# Antibody Fv design against the putative ribosomal protein YlxQ

Target, YlxQ from an unclassified Candidatus Izimaplasma: MNKKILNLLGLAYRARKVVLGQEFVLKELARTPNTVVFLASDSGDNIKKKINDKTKIYDFTLITQFTAEEISKAMGKENRRLVLVNDKGFNKKFREYLNS

Starting Fv: VH: QVQLQESGAELMKPGASVKLSCKTSGYPFTFYAIEWLKQRPGHGLEWVGEIIILIRDAKYNEKFKGRATFTADTSSNMAYMQLSSLTTEDSAIYYCAREILSPYRFIDYWGQGTSVTVSS VL: DIVMTQSPSSLSVSAGEKVTLSCKSSQSLFLKQYGINTLAWYQQKPGQAPKLLIYGASFRYSGVPDRFTGSGSGTDFTLTISSVQAEDLAVYYCQNNLNDLKTFGAGTKLELK

Modelled complex:
Amino acid sequence: MNKKILNLLGLAYRARKVVLGQEFVLKELARTPNTVVFLASDSGDNIKKKINDKTKIYDFTLITQFTAEEISKAMGKENRRLVLVNDKGFNKKFREYLNS
Amino acid sequence: QVQLQESGAELMKPGASVKLSCKTSGYPFTFYAIEWLKQRPGHGLEWVGEIIILIRDAKYNEKFKGRATFTADTSSNMAYMQLSSLTTEDSAIYYCAREILSPYRFIDYWGQGTSVTVSS
Amino acid sequence: DIVMTQSPSSLSVSAGEKVTLSCKSSQSLFLKQYGINTLAWYQQKPGQAPKLLIYGASFRYSGVPDRFTGSGSGTDFTLTISSVQAEDLAVYYCQNNLNDLKTFGAGTKLELK
Repeated sequence: MNKKILNLLGLAYRARKVVLGQEFVLKELARTPNTVVFLASDSGDNIKKKINDKTKIYDFTLITQFTAEEISKAMGKENRRLVLVNDKGFNKKFREYLNS
Repeated sequence: QVQLQESGAELMKPGASVKLSCKTSGYPFTFYAIEWLKQRPGHGLEWVGEIIILIRDAKYNEKFKGRATFTADTSSNMAYMQLSSLTTEDSAIYYCAREILSPYRFIDYWGQGTSVTVSS
Repeated sequence: DIVMTQSPSSLSVSAGEKVTLSCKSSQSLFLKQYGINTLAWYQQKPGQAPKLLIYGASFRYSGVPDRFTGSGSGTDFTLTISSVQAEDLAVYYCQNNLNDLKTFGAGTKLELK
């Protein structure tokens, strides 16, 4: 299950359906409903609190079981702790994997 | 040995629907997109749309939205395009093609094309 | 929609000549988030489906002879054939893949004298 979720994230990145960077992710959360957000399990407390507060305001699925290394490697990147997926098709599939 | 084999030529009447098939082999079908393209003599290539197989997400050129429908069967590695409400303007060669899902998003293998003729 | 303009519409050359085909887009094809140009070149020989030659504006696809060279960025792109061979008789299309809507140029028909 976790491998399928990370593989799907890699595919979403290659399909150009992800938003990277805290500033851009927070802006996208405000304008796009029902997104999927990956927050690294080993992130600092400040970003964890900031994203958790946004769950009270915006509708999105929050995925927190992966480390920054796992998230980054899935996309062929480094040092990525926060990733938003803004495609309805990919996001439906992420939710299916999470509920299975 | 990537192959995309398309269905045979279709002779149709205006107002009918046609369903074209694309049989794929030699690669892991679910991890790619299938593109559909239209080519009329003198009009070049026109994108009909795409389906990302793993997620069954289809996107359509607005010119065909509402008339074109993409489906896929992963058990048989088949992709399909149905086009409804045919007119003579739909007479063309239709290609299915594989798009590699990389940031460049290019089409690397094409089917041989299916000729569709719409005449009264 | 991004309009792709190819020139010339056709040309006739002798074997061994160098040719340069132009493709211009109505807006930049540079995808900033990924640092790439989203332009591809295809070759379509008579009676055949198109074949990929160049992706990312300048990268040759596997098996494409090194006489084919893609260059350019942003809005202006070229395909150069350093020494035309008889087998290069075809129509050449450029394709934009910046947005979800893919658009093609009208093509350049290459003929041999």

## The site

Binder residues are labeled VH or VL and numbered sequentially along each chain; unlabeled residues belong to the target. All structures here are computed, and every statement about binding is a prediction from the modeled interface, not a measurement.

The site combines helical surfaces, including Leu11, Tyr13, Arg14, Ala15, Gly89, Phe90 and Lys93, with the loop residues Arg16, Lys17, Val18 and Asp87. In the starting design, CDR-H2 lays VH Ile52, Leu54 and Ile55 over the patch formed by Leu11, Gly89, Phe90 and Lys93. CDR-H3, CDR-L1 and CDR-L3 converge on Arg16. Salt bridges join VH Lys59 to Asp87 and VL Asp100 to Lys17.

## CDR-H3 and CDR-H1 near Arg14

The first variant makes the swap VH Ser102Ala, and predicted affinity falls. This CDR-H3 serine only grazes Arg14, yet without its hydroxyl the complex cannot be placed reliably. So light a contact does not explain the loss, and the starting design remains the current lead.

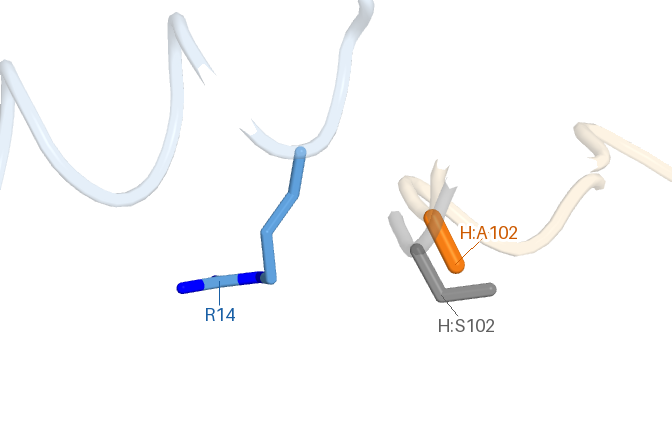
VH Ser102Ala beside Arg14, with the old side chain in gray, the new one in orange and the target in blue. Throughout, dashed lines are the polar contacts of just the one model drawn; only those that persist from model to model count as bonds in the text.

VH Tyr32Ser, in CDR-H1, has a positive predicted effect and becomes the current lead. Neither residue holds a lasting contact with the target. Nearby in the interface, VH Arg105 now rests against Ala15, though it also approaches the like-charged Lys17. Any benefit is probably indirect, perhaps because removing the ring lets neighboring loops settle differently.

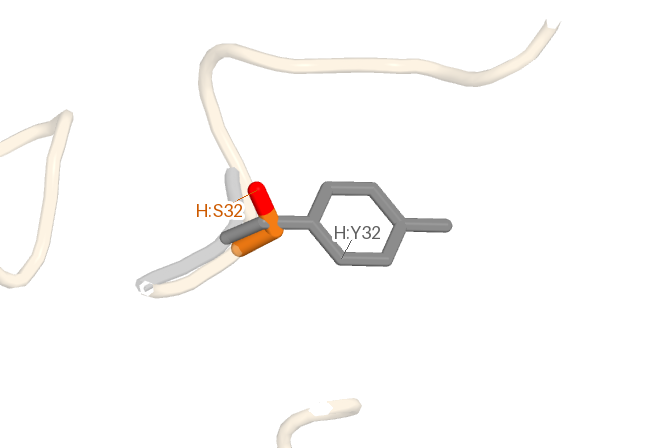
VH Tyr32Ser, with no target residue near enough to be drawn.

With VH Leu101Glu, predicted affinity is about the same, and the swap is not kept. The leucine touches Leu11 and forms a backbone hydrogen bond with Arg14, whereas glutamate only brushes Arg14. In exchange, VH Phe31 gains contact with Asn7 and its own backbone hydrogen bond with Arg14, and VH Leu54 reaches Lys93. The VH Lys59 salt bridge is lost, as are the VH Asp57 contact with Gly89 and the VH Arg105 hydrogen bond to Ala15. Gains and losses appear to cancel.

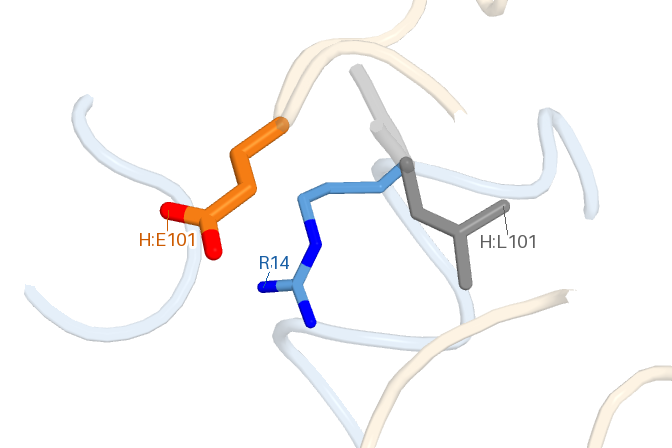
VH Leu101Glu near Arg14, with the old binder laid onto the new pose.

## The CDR-H2 patch and the tip of CDR-L1

Combining VH Leu54Asn, Ile55Leu and Pro103Trp with VL Asp100Asn is expected to hurt badly. No dependable binding arrangement emerges. The swaps put a polar amide where leucine meets Leu11, reshape the side chain on Phe90, add bulk beside Arg16 and remove the charge paired with Lys17. Any of these could contribute.

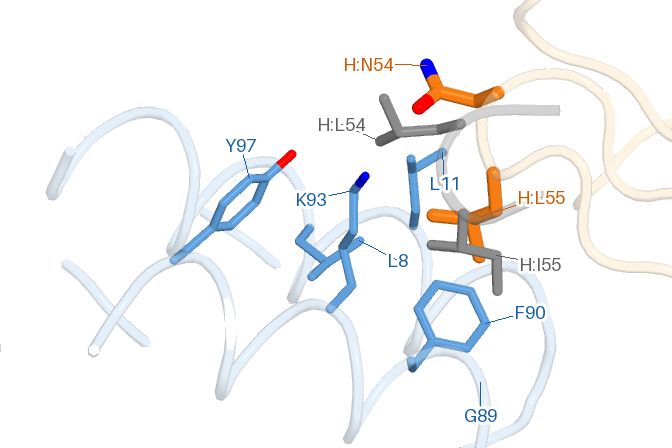
VH Ile55Leu and Leu54Asn, shown with Leu8, Leu11, Gly89, Phe90, Lys93 and Tyr97.

VH Ile55Leu on its own lowers predicted affinity. Leucine still touches Gly89, Phe90 and Lys93, but its neighbors let go: VH Ile52 leaves Phe90, VH Asp57 leaves Gly89, and VH Lys59 loses Asp87. The two side chains are isomers, so the branching of isoleucine close to the backbone may be what seats this loop.

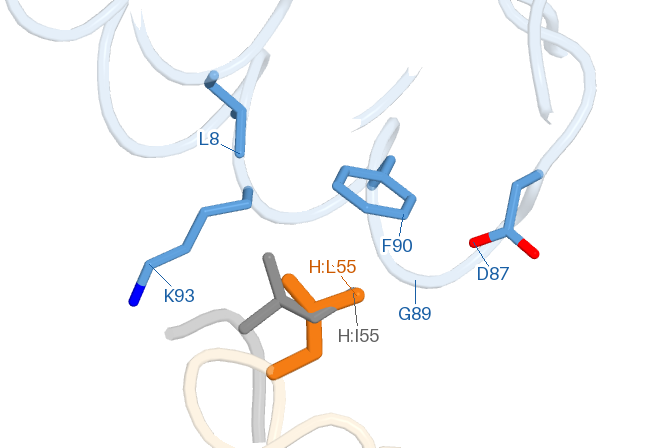
VH Ile55Leu among Leu8, Asp87, Gly89, Phe90 and Lys93.

For VL Tyr34Val, the predicted effect is strongly negative. This CDR-L1 tyrosine lies against Tyr13 and Arg16 and hydrogen-bonds to the Tyr13 backbone, while valine keeps no regular contact. VH Leu101 also loses its hydrogen bond with Arg14, although it gains contact with Ala15. Valine seems too short to replace a broad ring that can cover both an aromatic and an arginine side chain.

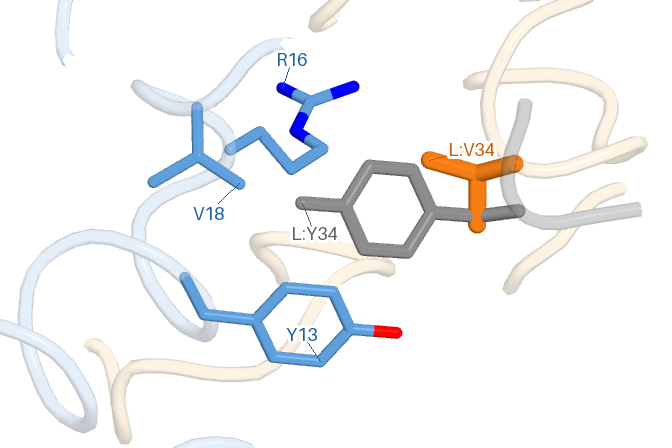
VL Tyr34Val facing Tyr13, Arg16 and Val18.

Pairing VH Ile55Leu with VL Tyr34Asn also sends predicted affinity sharply down, and the model finds no convincing placement. Asparagine can form hydrogen bonds but lacks the ring that covers Tyr13 and Arg16. Since the VH swap is unfavorable alone, the share due to asparagine is uncertain.

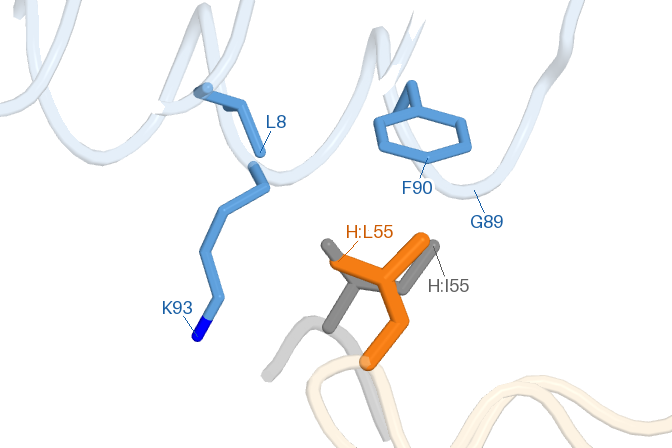
VH Ile55Leu, shown with Leu8, Gly89, Phe90 and Lys93.

## The loops around Leu11 and Arg16

VH Phe31Leu together with VH Ser102Ala leaves predicted affinity essentially level, so the current lead stays. Before and after, VH position 31 skims Leu11 and VH position 102 skims Arg14. Alanine is tolerated here, unlike in the starting design, which suggests that its effect depends on the surrounding sequence.

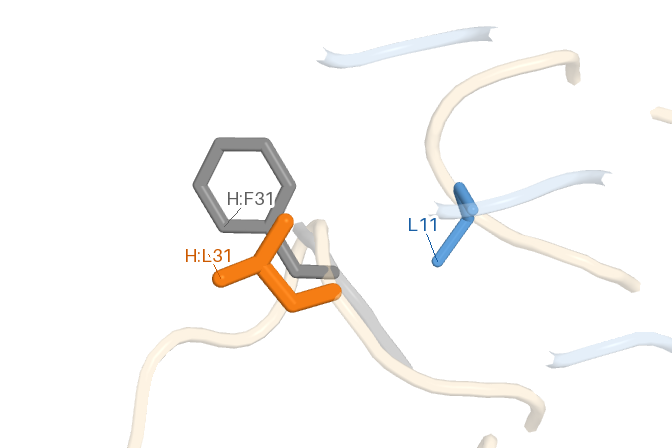
VH Phe31Leu next to Leu11.

A variant with VH Asp57Lys and Pro103Asp plus VL Tyr34Phe and Gly35Lys has much lower predicted affinity. VH Lys57 turns a repulsion with Asp87 into a salt bridge, but VH Lys59 loses its own, and VH Ile55 leaves Lys93. VH Asp103 retains the backbone hydrogen bond with Arg16. VL Phe34 still covers Tyr13 and Arg16 without the hydroxyl's hydrogen bond, and VL Lys35 finds no partner. The salt bridge has merely changed hands, and no single swap can be blamed for the drop.

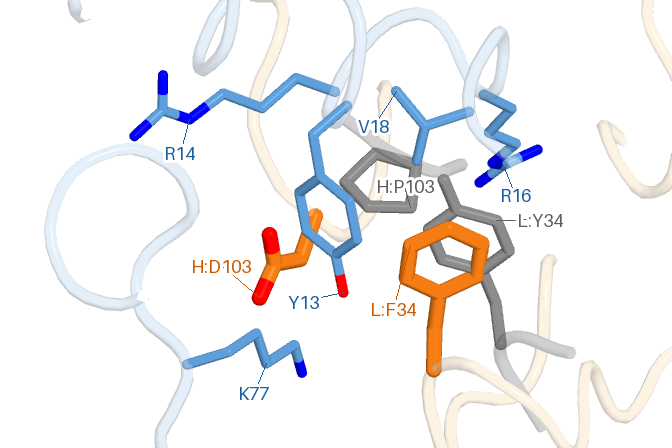
VL Tyr34Phe and VH Pro103Asp with Tyr13, Arg14, Arg16, Val18 and Lys77.

Next come VH Ile55Tyr, Leu101Phe and Pro103Trp with VL Tyr34Met, a set expected to hurt severely. The complex has no trustworthy geometry. Three large rings replace smaller residues that meet Phe90, Leu11 and Arg16, while the existing ring on Tyr13 is removed. Crowding is a plausible but unconfirmed cause.

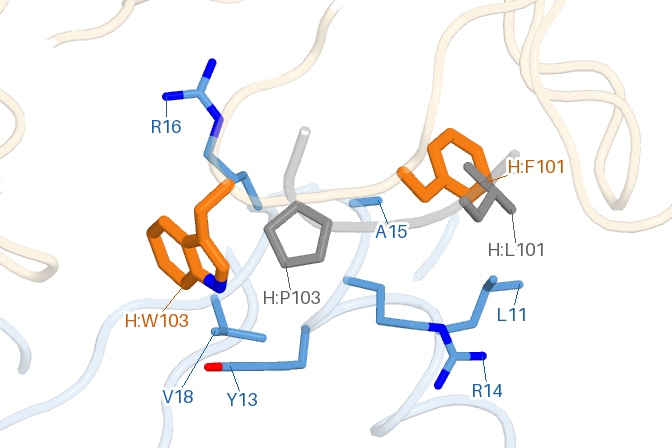
VH Pro103Trp and Leu101Phe with Leu11, Tyr13, Arg14, Ala15, Arg16 and Val18.

Predicted affinity falls steeply with VH Phe31Tyr and Asp57Lys plus VL Gln33Phe and Tyr34Phe. The two VL swaps remove the groups that hydrogen-bond to the Val18 and Tyr13 backbones, and VH Lys57 adds positive charge against an already basic target. The binder's position is too uncertain for new contacts to be read.

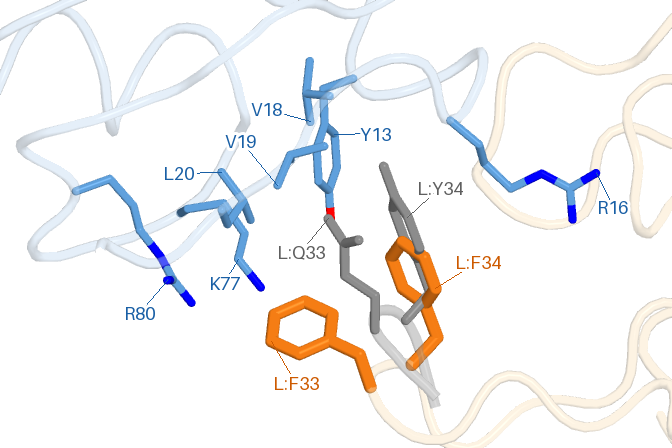
VL Tyr34Phe and Gln33Phe, laid onto the earlier design's pose, with Tyr13, Arg16, Val18, Val19, Leu20, Lys77 and Arg80.

Rebuilding CDR-H3 with VH Leu101Ala, Ser102Gly and Pro103Ile, alongside VL Asp100Asn, has a large negative predicted effect. VH Ala101 loses Leu11 and Arg14, and VL Asn100 only brushes Ala15 and Lys17 where aspartate made a salt bridge. VH Lys59 also moves near Lys17, and VH Arg105 loses its hydrogen bond to Ala15. VH Ile103 adds contact with Tyr13 and VL Asn97 adds a hydrogen bond to Arg16, apparently too little to compensate. Trading proline and serine away may also loosen the loop.

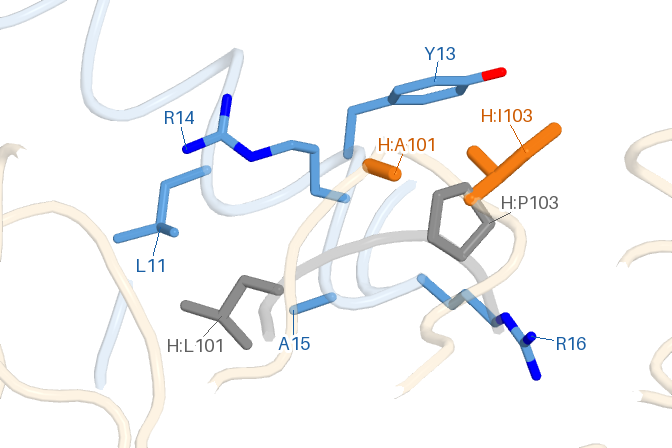
VH Pro103Ile and Leu101Ala with Leu11, Tyr13, Arg14, Ala15 and Arg16.

## CDR-H1 and its surroundings

With VH Phe31Tyr, Ala33Ile and Leu101Glu plus VL Tyr34Phe, predicted affinity rises substantially, and this variant becomes the current lead. VH Ile33 reaches Ala15, which alanine does not. VH Tyr31 meets Asn7 and forms a backbone hydrogen bond with Arg14, while VH Glu101 gives up the leucine's contacts, echoing the rearrangement seen with Leu101Glu alone. VL Phe34 loses the hydrogen bond to Tyr13 but spreads over Tyr13, Arg16 and Val18.

Arg16 gains hydrogen bonds with the VH Tyr104 backbone and VL Asn97, and a salt bridge with VL Asp100. These seem to outweigh the lost links from VH Asp57 to Gly89, VH Lys59 to Asp87 and VH Arg105 to the Ala15 backbone. Only VH Ala33Ile is new to this variant, but it is never tested alone, so the credit belongs to the combination.

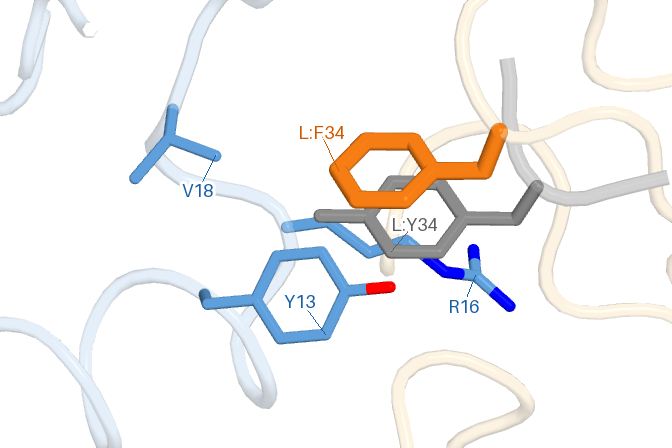
VL Tyr34Phe against Tyr13, Arg16 and Val18.

VH Tyr31His with VL Gln33Arg gives far lower predicted affinity and is dropped. Histidine only grazes Asn7, Leu11 and Arg14, losing the tyrosine's firmer contact and backbone hydrogen bond. VL Gln33, which in the current lead bonds to the Leu20 backbone, becomes an arginine bonded to the Arg16 and Val18 backbones. The smaller ring, the added positive charge or both may be responsible.

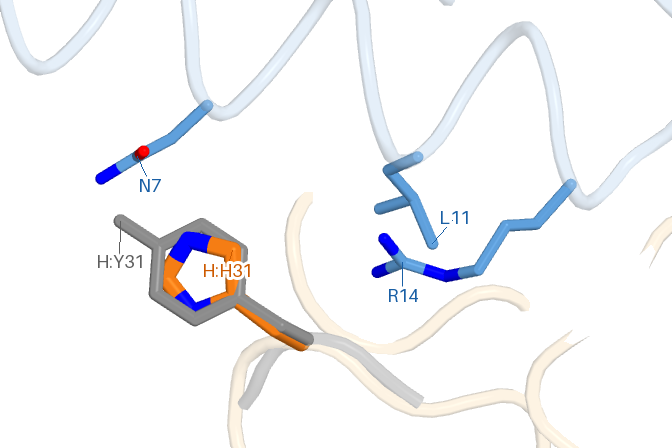
VH Tyr31His with Asn7, Leu11 and Arg14.

VH Pro28Asp with VH Arg56Asp is expected to help, and both swaps are kept. Neither position, in CDR-H1 and CDR-H2 respectively, makes a persistent target contact before or after. Contacts therefore do not explain the gain, but a more negative binder may suit this lysine- and arginine-rich target at longer range.

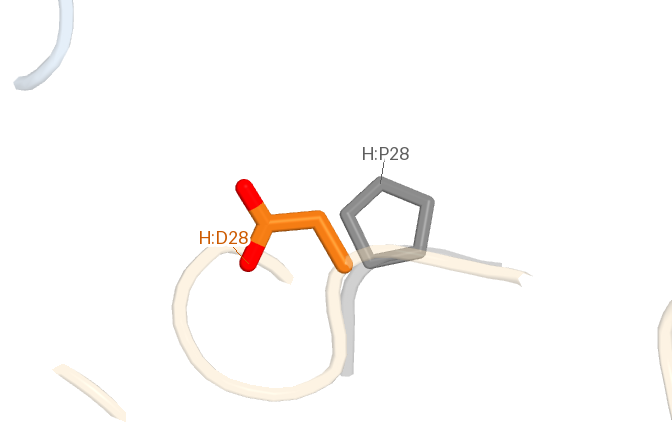
VH Pro28Asp, with no target residue close enough to appear.

## The assembled interface

The best design carries VH Pro28Asp, Phe31Tyr, Tyr32Ser, Ala33Ile, Arg56Asp and Leu101Glu, with VL Tyr34Phe. Its predicted affinity is far higher than that of the starting Fv, and its interface is modeled with confidence.

Final Fv: VH: QVQLQESGAELMKPGASVKLSCKTSGYDFTYSIIEWLKQRPGHGLEWVGEIIILIDDAKYNEKFKGRATFTADTSSNMAYMQLSSLTTEDSAIYYCAREIESPYRFIDYWGQGTSVTVSS VL: DIVMTQSPSSLSVSAGEKVTLSCKSSQSLFLKQFGINTLAWYQQKPGQAPKLLIYGASFRYSGVPDRFTGSGSGTDFTLTISSVQAEDLAVYYCQNNLNDLKTFGAGTKLELK

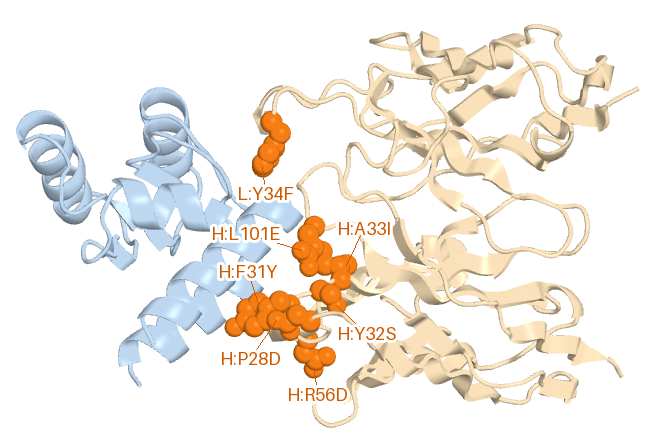
The final complex, with the target in pale blue, the binder in pale orange and side chains that differ from the start as orange spheres.

## What YlxQ wants from a binder

The predictions favor a binder built around Arg16. That means an aromatic ring at VL 34 across Tyr13 and Arg16, an acid at VL 100 paired with Arg16 and Lys17, and hydrogen bonds from VL Asn97 and the backbones of VH Pro103 and Tyr104. The hydroxyl at VL 34 appears dispensable in the right setting.

Along Asn7, Arg14 and Ala15, they favor VH Tyr31 and Ile33 in combination with VH Glu101, and a small serine at VH 32. Over Leu11, Phe90 and Lys93, they favor the aliphatic cluster of VH Ile52, Leu54 and Ile55, with isoleucine preferred to leucine at VH 55. Acidic residues at the periphery also look helpful, whereas a salt bridge to Asp87 appears optional.

The clearest swaps to avoid, by these predictions, are valine at VL 34 and leucine at VH 55. Variants that replace VH Pro103, neutralize VL Asp100 or introduce lysine or arginine all fare poorly too, but each carries other swaps, so those cautions are less certain.